Side-chain edits in a nanobody against a PaaI family thioesterase

The starting design is a nanobody (VHH) modelled against the strands and neighbouring loops of a PaaI family thioesterase from a Nitrospinota bacterium. All structures here are computer-generated, and the binding effects are predicted from them rather than measured.

Target sequence: MSRSWTREEVERVFQARWQGNFNDLLGFEVLEAAEGFARVAMPVEPRLHQPFGIVHGGALASLADTVGGVGSFVSHPVGTELVTVEMKINFVRPVKEGTLVGEAKALHLGRKTSVWEIRILDDAERLICFASATYMVIKEA

Starting nanobody: QVQLVESGGALVQPGGSLRLSCAASGFTISDGLVRWYRQAPGKEREWVAGMSAAGNIKSYEDSVKGRFTISRDDARNTVYLQMNSLKPEDTAVYYCNVYGANKYWGQGTQVTVSS

Here is the predicted structure of the unmutated complex.
């Protein structure tokens, strides 16, 4: 049974290190991180909108990449360095407000690569985006 | 042990007000998203209101905007839903939900709006 990281671990490893960077700009909140699974929230503020008033596809793609990255990171020894190799995303439903939740579930956890299924859900738990992503170890711990 | 307990549901006349409470134990309520849902007889559960973990973004379903207010008291580890100008169509079981390390639900509290 894989353990979920504690709030303290999440704060130290993700939230504190995100201060001042792109993840902070988008307002990502790590809700859960465990081997093979991650959940990250993106509260919607107006700066995330595209010109017609729905959430920008780029913000959604960034959330998808980030939640898969969190899942991949915690599924390897601390100190492992990872990069995104590929992501495919389908934008299924527009959304303009509330808090979006990205959930990543591992489909494959290899020593060098991992493959993830990612869903972004709105407050009503409707599917906003579906994605798959591949991450690769570039430096072992 | 992890628990969410809703309270404050009652029978109230149209135009009245109620405040629902959702007390958490076994986890810190500000660690996750807070949402209120409701389910009327014979209908699917619907989202009503939500608040980000930081507490700075609040959102409401269109039919309750301006009438309902979500809030949180971190010292009491409790979430509230203030419901004003209640209508018969607000009749439902109200559930709180905290979306954190695990998705937690309460048992629900019945709100009935009728003459």
């Amino acid at each position: 049974m894989s353990r979920s990281w504690t709030r303290e671990e999440v704060e130290r490893v993700f939230q504190a290190r995100w201060q001042g960077n792109f993840n902070d700009l988008l307002g990502f909140e790590v809700l859960e991180a465990a081997e093979g699974f991650a959940r990250v929230a993106m509260p919607v503020e107006p700066r995330l909108h595209q010109p017609f008033g729905i959430v920008h596809g780029g913000a959604l793609a960034s959330l998808a990449d980030t939640v898969g990255g969190v899942g991949s990171f915690v599924s390897h020894p601390v100190g492992t360095e990872l990069v995104t190799v590929e992501m495919k995303i389908n934008f299924v439903r527009p959304v303009k407000e509330g808090t979006l939740v990205g959930e990543a579930k591992a489909l494959h956890l290899g020593r060098k690569t991992s493959v993830w299924e990612i869903r972004i859900l709105d407050d009503a738990e409707r599917l906003i985006c579906f994605a798959s992503a591949t991450y690769m170890v570039i430096k072992e711990a | 042990q992890v628990q969410l307990v809703e309270s404050g549901g009652a029978l109230v006349q149209p135009g009245g007000s109620l405040r629902l409470s959702c007390a958490a134990s076994g986890f810190t309520i500000s660690d996750g998203l807070v949402r209120w849902y409701r389910q009327a007889p014979g209908k699917e559960r619907e989202w009503v209101a939500g608040m980000s973990a930081a507490g700075n973004i609040k959102s409401y379903e269109d039919s309750v905007k301006g009438r309902f207010t979500i809030s949180r008291d971190d010292a009491r580890n409790t979430v509230y839903l203030q419901m004003n100008s209640l209508k018969p169509e607000d009749t439902a079981v109200y559930y709180c939900n905290v979306y954190g390390a695990n998705k937690y639900w309460g048992q629900g509290t019945q709100v009935t709006v009728s003459s």

Numbering runs sequentially along each chain, without an antibody scheme. Binder L33 and Y99 cover a largely nonpolar patch formed by target L31, A41, T99 and V101, with target R39 alongside. The CDR2 backbone hydrogen-bonds to target E29, and the CDR3 backbone to target L31 and R39. Salt bridges link binder D31 to target R7, binder R35 to target D123, binder K65 to target E97, and binder R45 and K103 to target E125.

Each mutant is made from the best design so far, called the parent, and compared with it. All edits are in the binder.

1. A54G. Predicted affinity falls sharply. In the parent, this CDR2 alanine hydrogen-bonds to target E29 through its backbone. Glycine could make the same bond, yet the mutant has no reliable placement on the target. A plausible reason is that glycine loosens the loop, making the bonding conformation harder to hold.

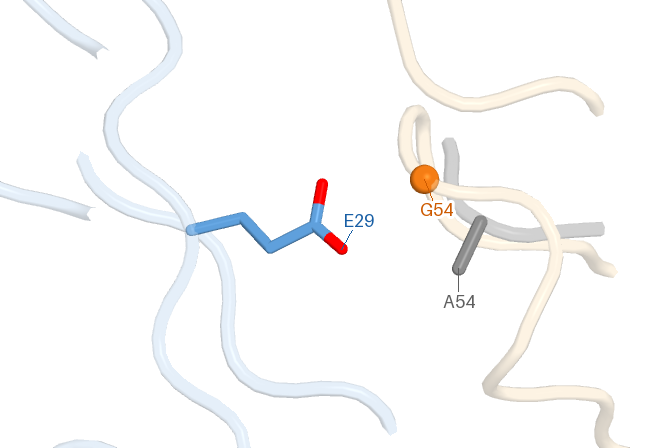
A54G beside target E29, with the old side chain in gray, the new in orange and target residues in blue. Only one of the repeated predictions is pictured each time, with dashes for its possible hydrogen bonds; a bond that most other predictions lack is treated as absent in the text.

2. R35T brings a large fall in predicted affinity. The CDR1 arginine lies against target D123, forms a salt bridge with it and hydrogen-bonds to the backbone of target T99. Threonine is short and neutral, so it probably cannot do these jobs, and the model finds no convincing way to dock the mutant.

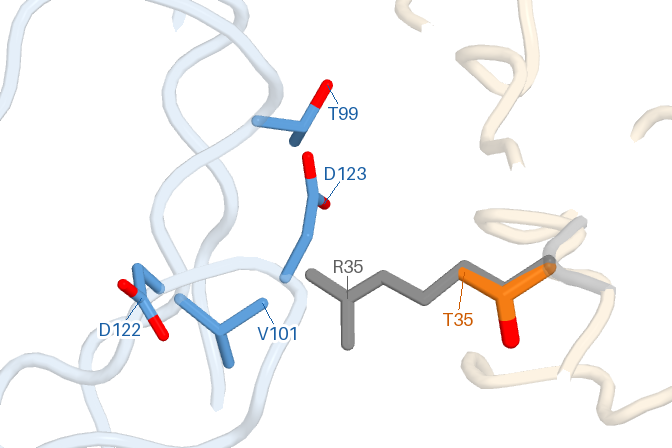
R35T overlaid on the parent's pose, with target T99, V101, D122 and D123.

3. With A54P+I57E, predicted affinity falls steeply, and the binding mode becomes uncertain. Proline removes a backbone NH where CDR2 bonds to target E29. Glutamate replaces an isoleucine resting on target P43 and E45, bringing like charges together. Either edit could be responsible.

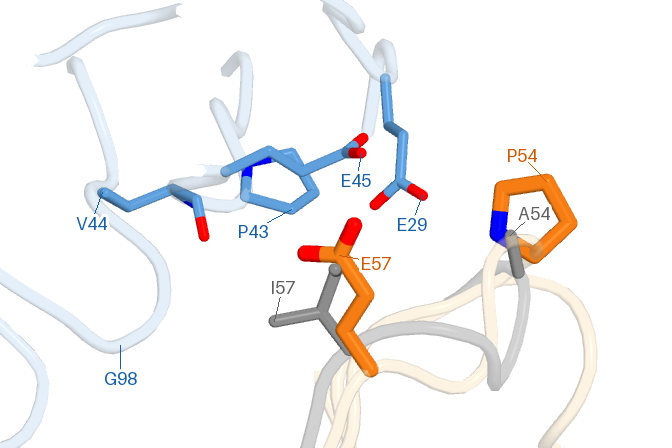
A54P+I57E overlaid on the parent's pose, near target E29, P43 and E45.

4. A53V+Y99R. Predicted affinity falls far below the parent's. Binder A53 makes a backbone bond to target E29, while binder Y99 in CDR3 lies on target R39 and V101 and hydrogen-bonds to target E103. An arginine facing target R39 may be repelled, but without a dependable structure or separate edits, that remains a guess.

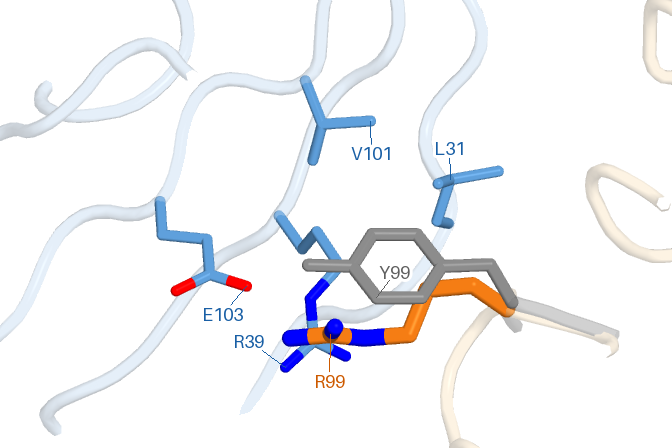
Y99R overlaid on the parent's pose, among target L31, R39, V101 and E103.

5. For V34T+A54K, predicted affinity rises, and this mutant becomes the parent. Binder position 34 has no consistent target contact before or after, and K54 keeps the backbone bond to target E29. Elsewhere, binder S59 gains contact with target G98 and binder A101 with target E32, while binder D31 loses its salt bridge and binder R35 its packing on target D123. Lysine may suit the acidic surroundings of target E29, though no salt bridge appears there and the threonine could also contribute.

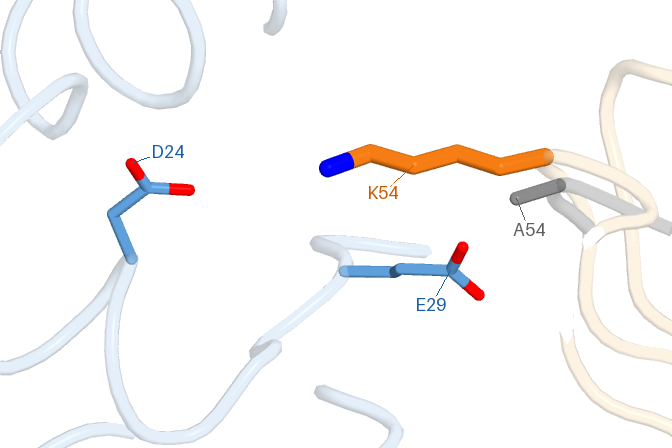
A54K with target D24 and E29.

6. K54Y makes predicted affinity fall. The tyrosine keeps the backbone bond to target E29, leans on that residue and adds hydrogen bonds to target E11 and Q15. The contacts lost in mutant 5 also return. However, binder A101 loses its backbone bond to target L31, and binder S59 leaves target G98. Those losses, or the missing positive charge, may outweigh the richer local contacts.

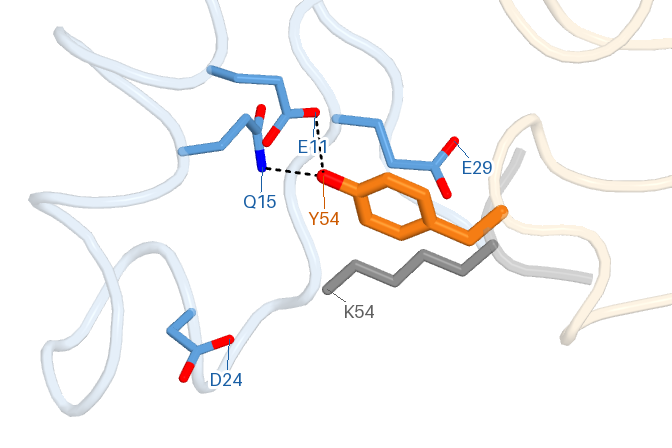
K54Y with target E11, Q15, D24 and E29.

7. L33D+G100F. The fall in predicted affinity is large, and no trustworthy complex emerges. Binder L33 sits on target L31, A41 and T99, where burying an aspartate would probably be costly. Binder G100 bonds through its backbone to target R39, and a phenyl ring could crowd that approach.

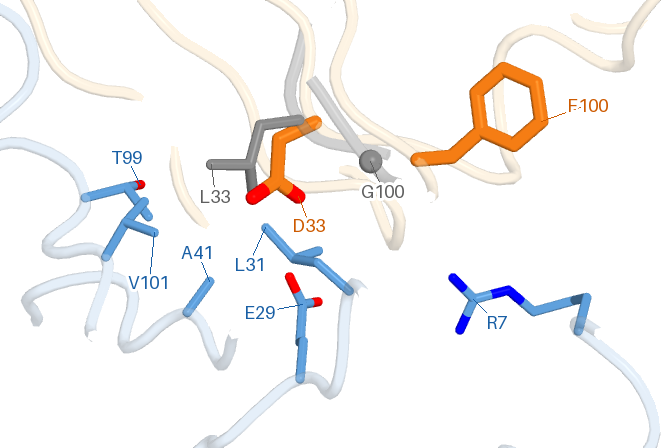
L33D+G100F overlaid on the parent's pose, with target L31, A41, T99 and V101.

8. With S52L+I57L, predicted affinity falls. Binder L52 extends the serine's contact with target P43 to E29 and A41, while binder L57 keeps target P43 but loses E45. Binder R35 gains contacts, but hydrogen bonds disappear from binder A53, Y99 and A101 to target E29, R39 and L31, respectively. The leucines may be shifting the loops out of their bonding positions.

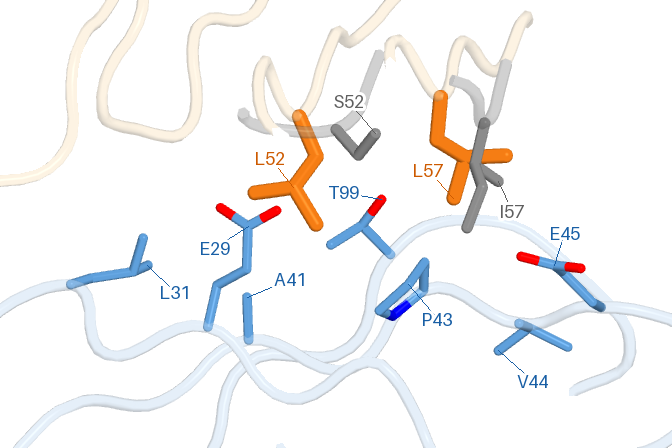
S52L+I57L with target E29, A41, P43 and E45.

9. L33F+A53T. Predicted affinity falls. Phenylalanine keeps the leucine's partners and also reaches target V101, while threonine adds packing and a hydrogen bond to target E29. Around them the contacts rearrange: binder S52 trades target P43 for a bond to E29, binder K54 loses its backbone bond to that glutamate, and binder S59 leaves target G98. The added bulk may disturb how CDR2 sits.

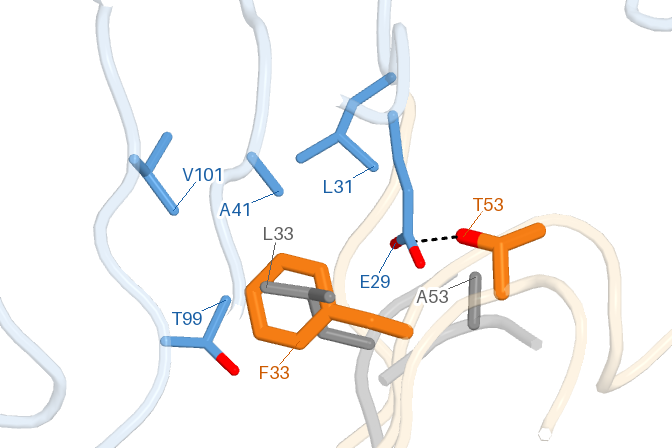
L33F+A53T with target E29, L31, A41, T99 and V101.

10. Y99L gives a rise in predicted affinity and is carried forward. Leucine still rests on target R39 and V101, although the tyrosine's hydrogen bonds to target R39 and E103 are gone. Binder D31 recovers its salt bridge to target R7, and binder S59 slips off target G98. This single edit suggests that a compact nonpolar fit matters more here than those hydrogen bonds.

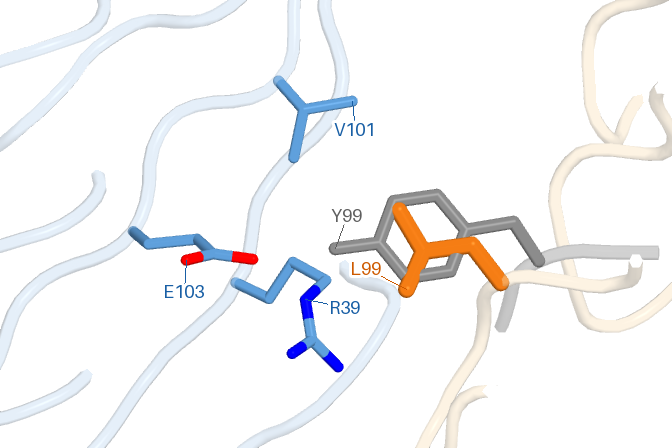
Y99L with target R39, V101 and E103.

11. A53D+K54Y. Predicted affinity falls sharply, with no well-defined docking. Both parent residues use their backbones to bond to target E29. The edits put a negative charge beside that glutamate and remove a positive one. K54Y alone costs less in an earlier parent, which suggests that the aspartate adds to the damage.

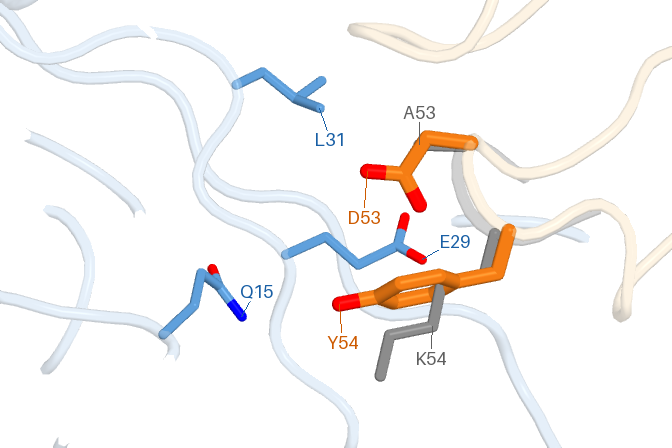
A53D+K54Y overlaid on the parent's pose, near target Q15, E29 and L31.

12. For I57W+A101H, predicted affinity falls a long way. Binder I57 lies on target P43 and E45, and binder A101 pairs backbone to backbone with target L31. Larger rings may not fit these close approaches, but the mutant's placement is too uncertain to say which matters.

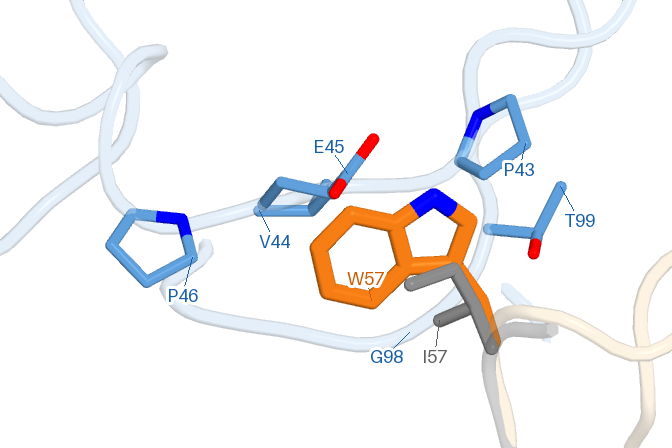
I57W overlaid on the parent's pose, with target P43, V44, E45 and P46.

13. L99W+K103V produces a steep fall in predicted affinity and no credible binding mode. Tryptophan is bigger than either the leucine or the tyrosine that fits against target R39 and V101. Valine cannot replace the lysine's salt bridge to target E125. Crowding and lost charge pairing are both plausible causes.

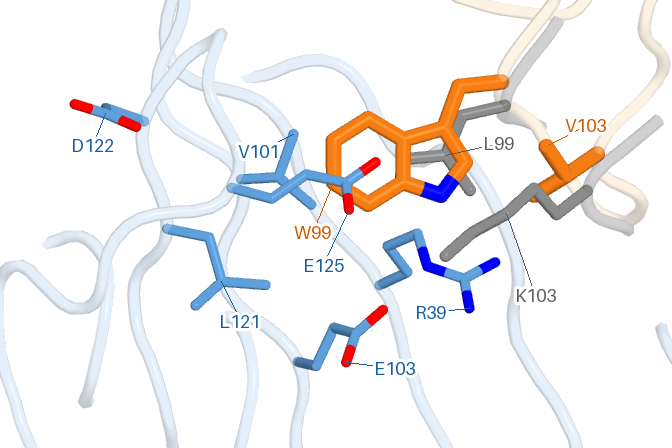
L99W+K103V with target R39, V101, E103 and E125.

14. R35Q+L99I. Predicted affinity falls heavily, and the model cannot place the mutant reliably. In this parent, binder R35 pairs with target E125, a salt bridge that neutral glutamine cannot make. Isoleucine branches nearer the backbone than leucine and may sit differently on target R39 and V101. Mutant 2 makes the arginine's loss a likely contributor.

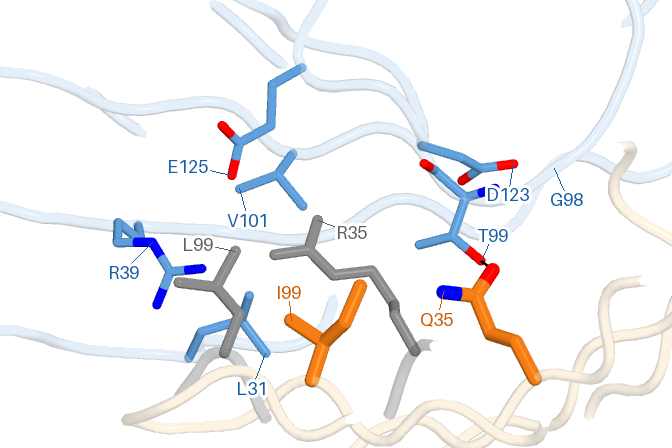
R35Q+L99I with target R39, V101, D123 and E125.

15. With G32R+L99R, predicted affinity falls sharply and the complex is poorly defined. Binder G32 in CDR1 only grazes target L31, but may have no room for a long side chain. The other edit replaces leucine's packing on target R39 and V101 with a positive charge, so the repulsion suspected in mutant 4 could apply here too.

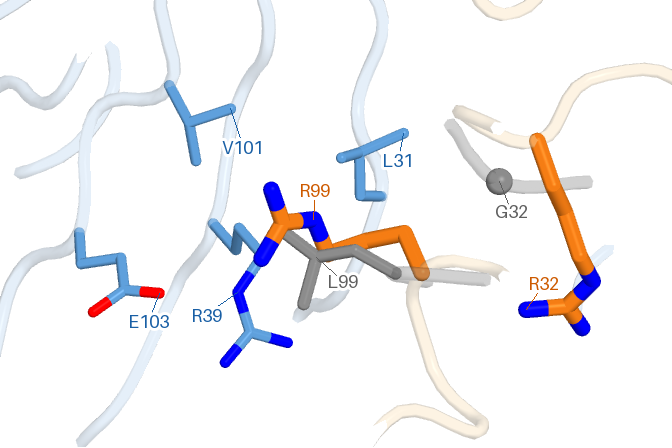
G32R+L99R overlaid on the parent's pose, with target L31, R39, V101 and E103.

16. D31A+I57W leads to a large fall in predicted affinity. Binder A31 makes a backbone bond to target R7 but lacks the aspartate's salt bridge and packing. Tryptophan touches target P43 but no longer E45. Binder S52 also loses target P43, and binder K65 its salt bridge to target E97. The ring may be displacing its neighbours, though its effect cannot be separated from that of the lost charge.

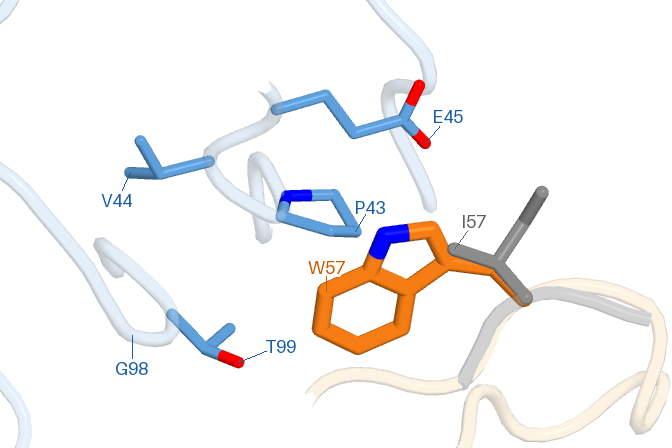
I57W near target P43, V44 and E45, with the parent overlaid on the mutant's pose.

17. S52N+A53V. Predicted affinity rises, and both edits are kept. Asparagine retains contact with target P43 while adding packing and a hydrogen bond to target E29. Valine preserves the backbone bond to that glutamate and also rests against it. Binder S59 regains target G98. Unlike in mutants 8 and 9, the new contacts cost no existing ones, which may explain the gain from this pair.

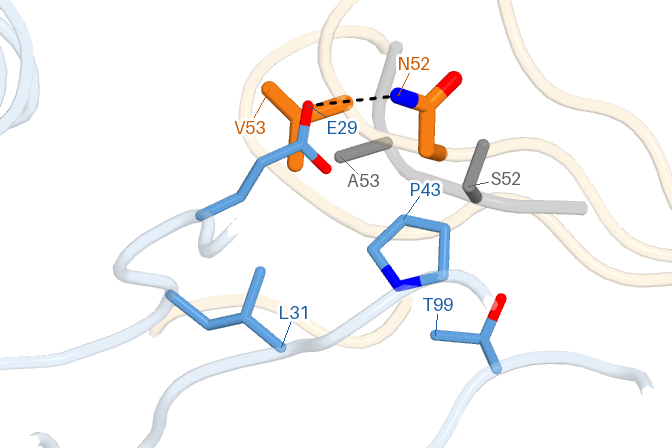
S52N+A53V with target E29, L31, P43 and T99.

18. For I57L+G100D, predicted affinity falls steeply. Binder position 57 goes from resting on target P43 and E45 to merely brushing target G27, E45 and R47. Binder position 100 loses its backbone bond to target R39 and only skims the surface, despite the opposite charges. Isoleucine's shape, glycine's small size, or both may be needed to seat the loops.

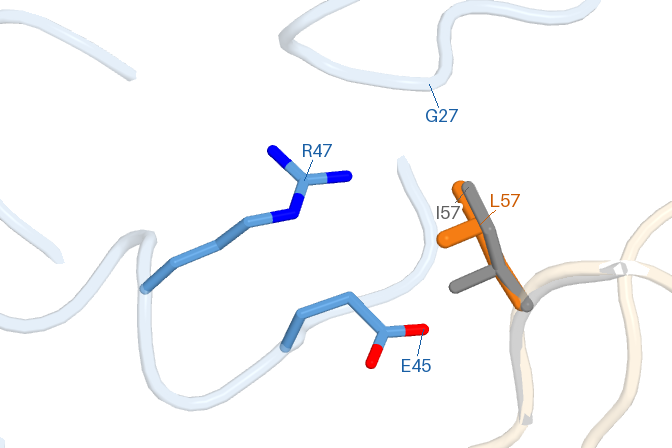
I57L near target G27, E45 and R47, with the parent overlaid on the mutant's pose.

The best design overall is mutant 17, which carries V34T+S52N+A53V+A54K+Y99L. Its predicted affinity is far above the starting design's, and its interface is modelled with confidence.

Final nanobody: QVQLVESGGALVQPGGSLRLSCAASGFTISDGLTRWYRQAPGKEREWVAGMNVKGNIKSYEDSVKGRFTISRDDARNTVYLQMNSLKPEDTAVYYCNVLGANKYWGQGTQVTVSS

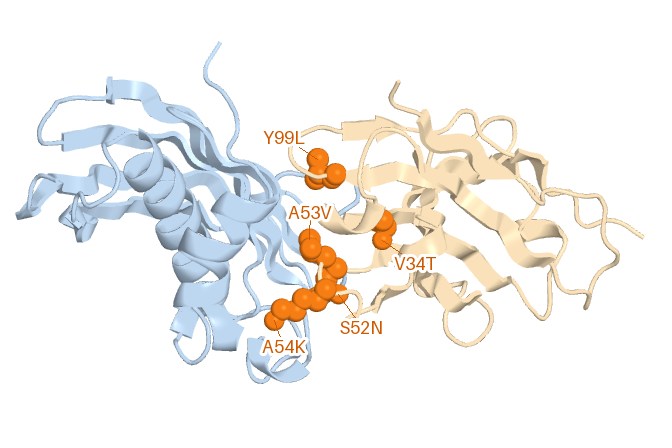
The final complex, with the target in pale blue, the binder in pale orange and side chains changed from the start as orange spheres.

So what does this target want? On the patch around target L31, A41 and V101, the predictions favor medium-sized nonpolar side chains, with leucine at binder positions 33 and 99. Around target E29, they favor a CDR2 that keeps its backbone hydrogen bonds, best achieved here with polar N52, compact V53 and positive K54. Binder I57 covers target P43 and E45, while small G100 and A101 let the CDR3 backbone reach target R39 and L31. The favored designs also keep complementary charges: binder R35 and K103 near target D123 and E125, binder K65 at target E97, and binder D31 at target R7.

In the binder, the predictions argue most directly against glycine or tyrosine at 54 and against losing R35. Paired edits give more tentative warnings about acids at 33, 53, 57 and 100, arginine at 99, leucine at 57, and tryptophan at 57 or 99. Extra contacts tend to be favored only when the existing backbone hydrogen bonds survive.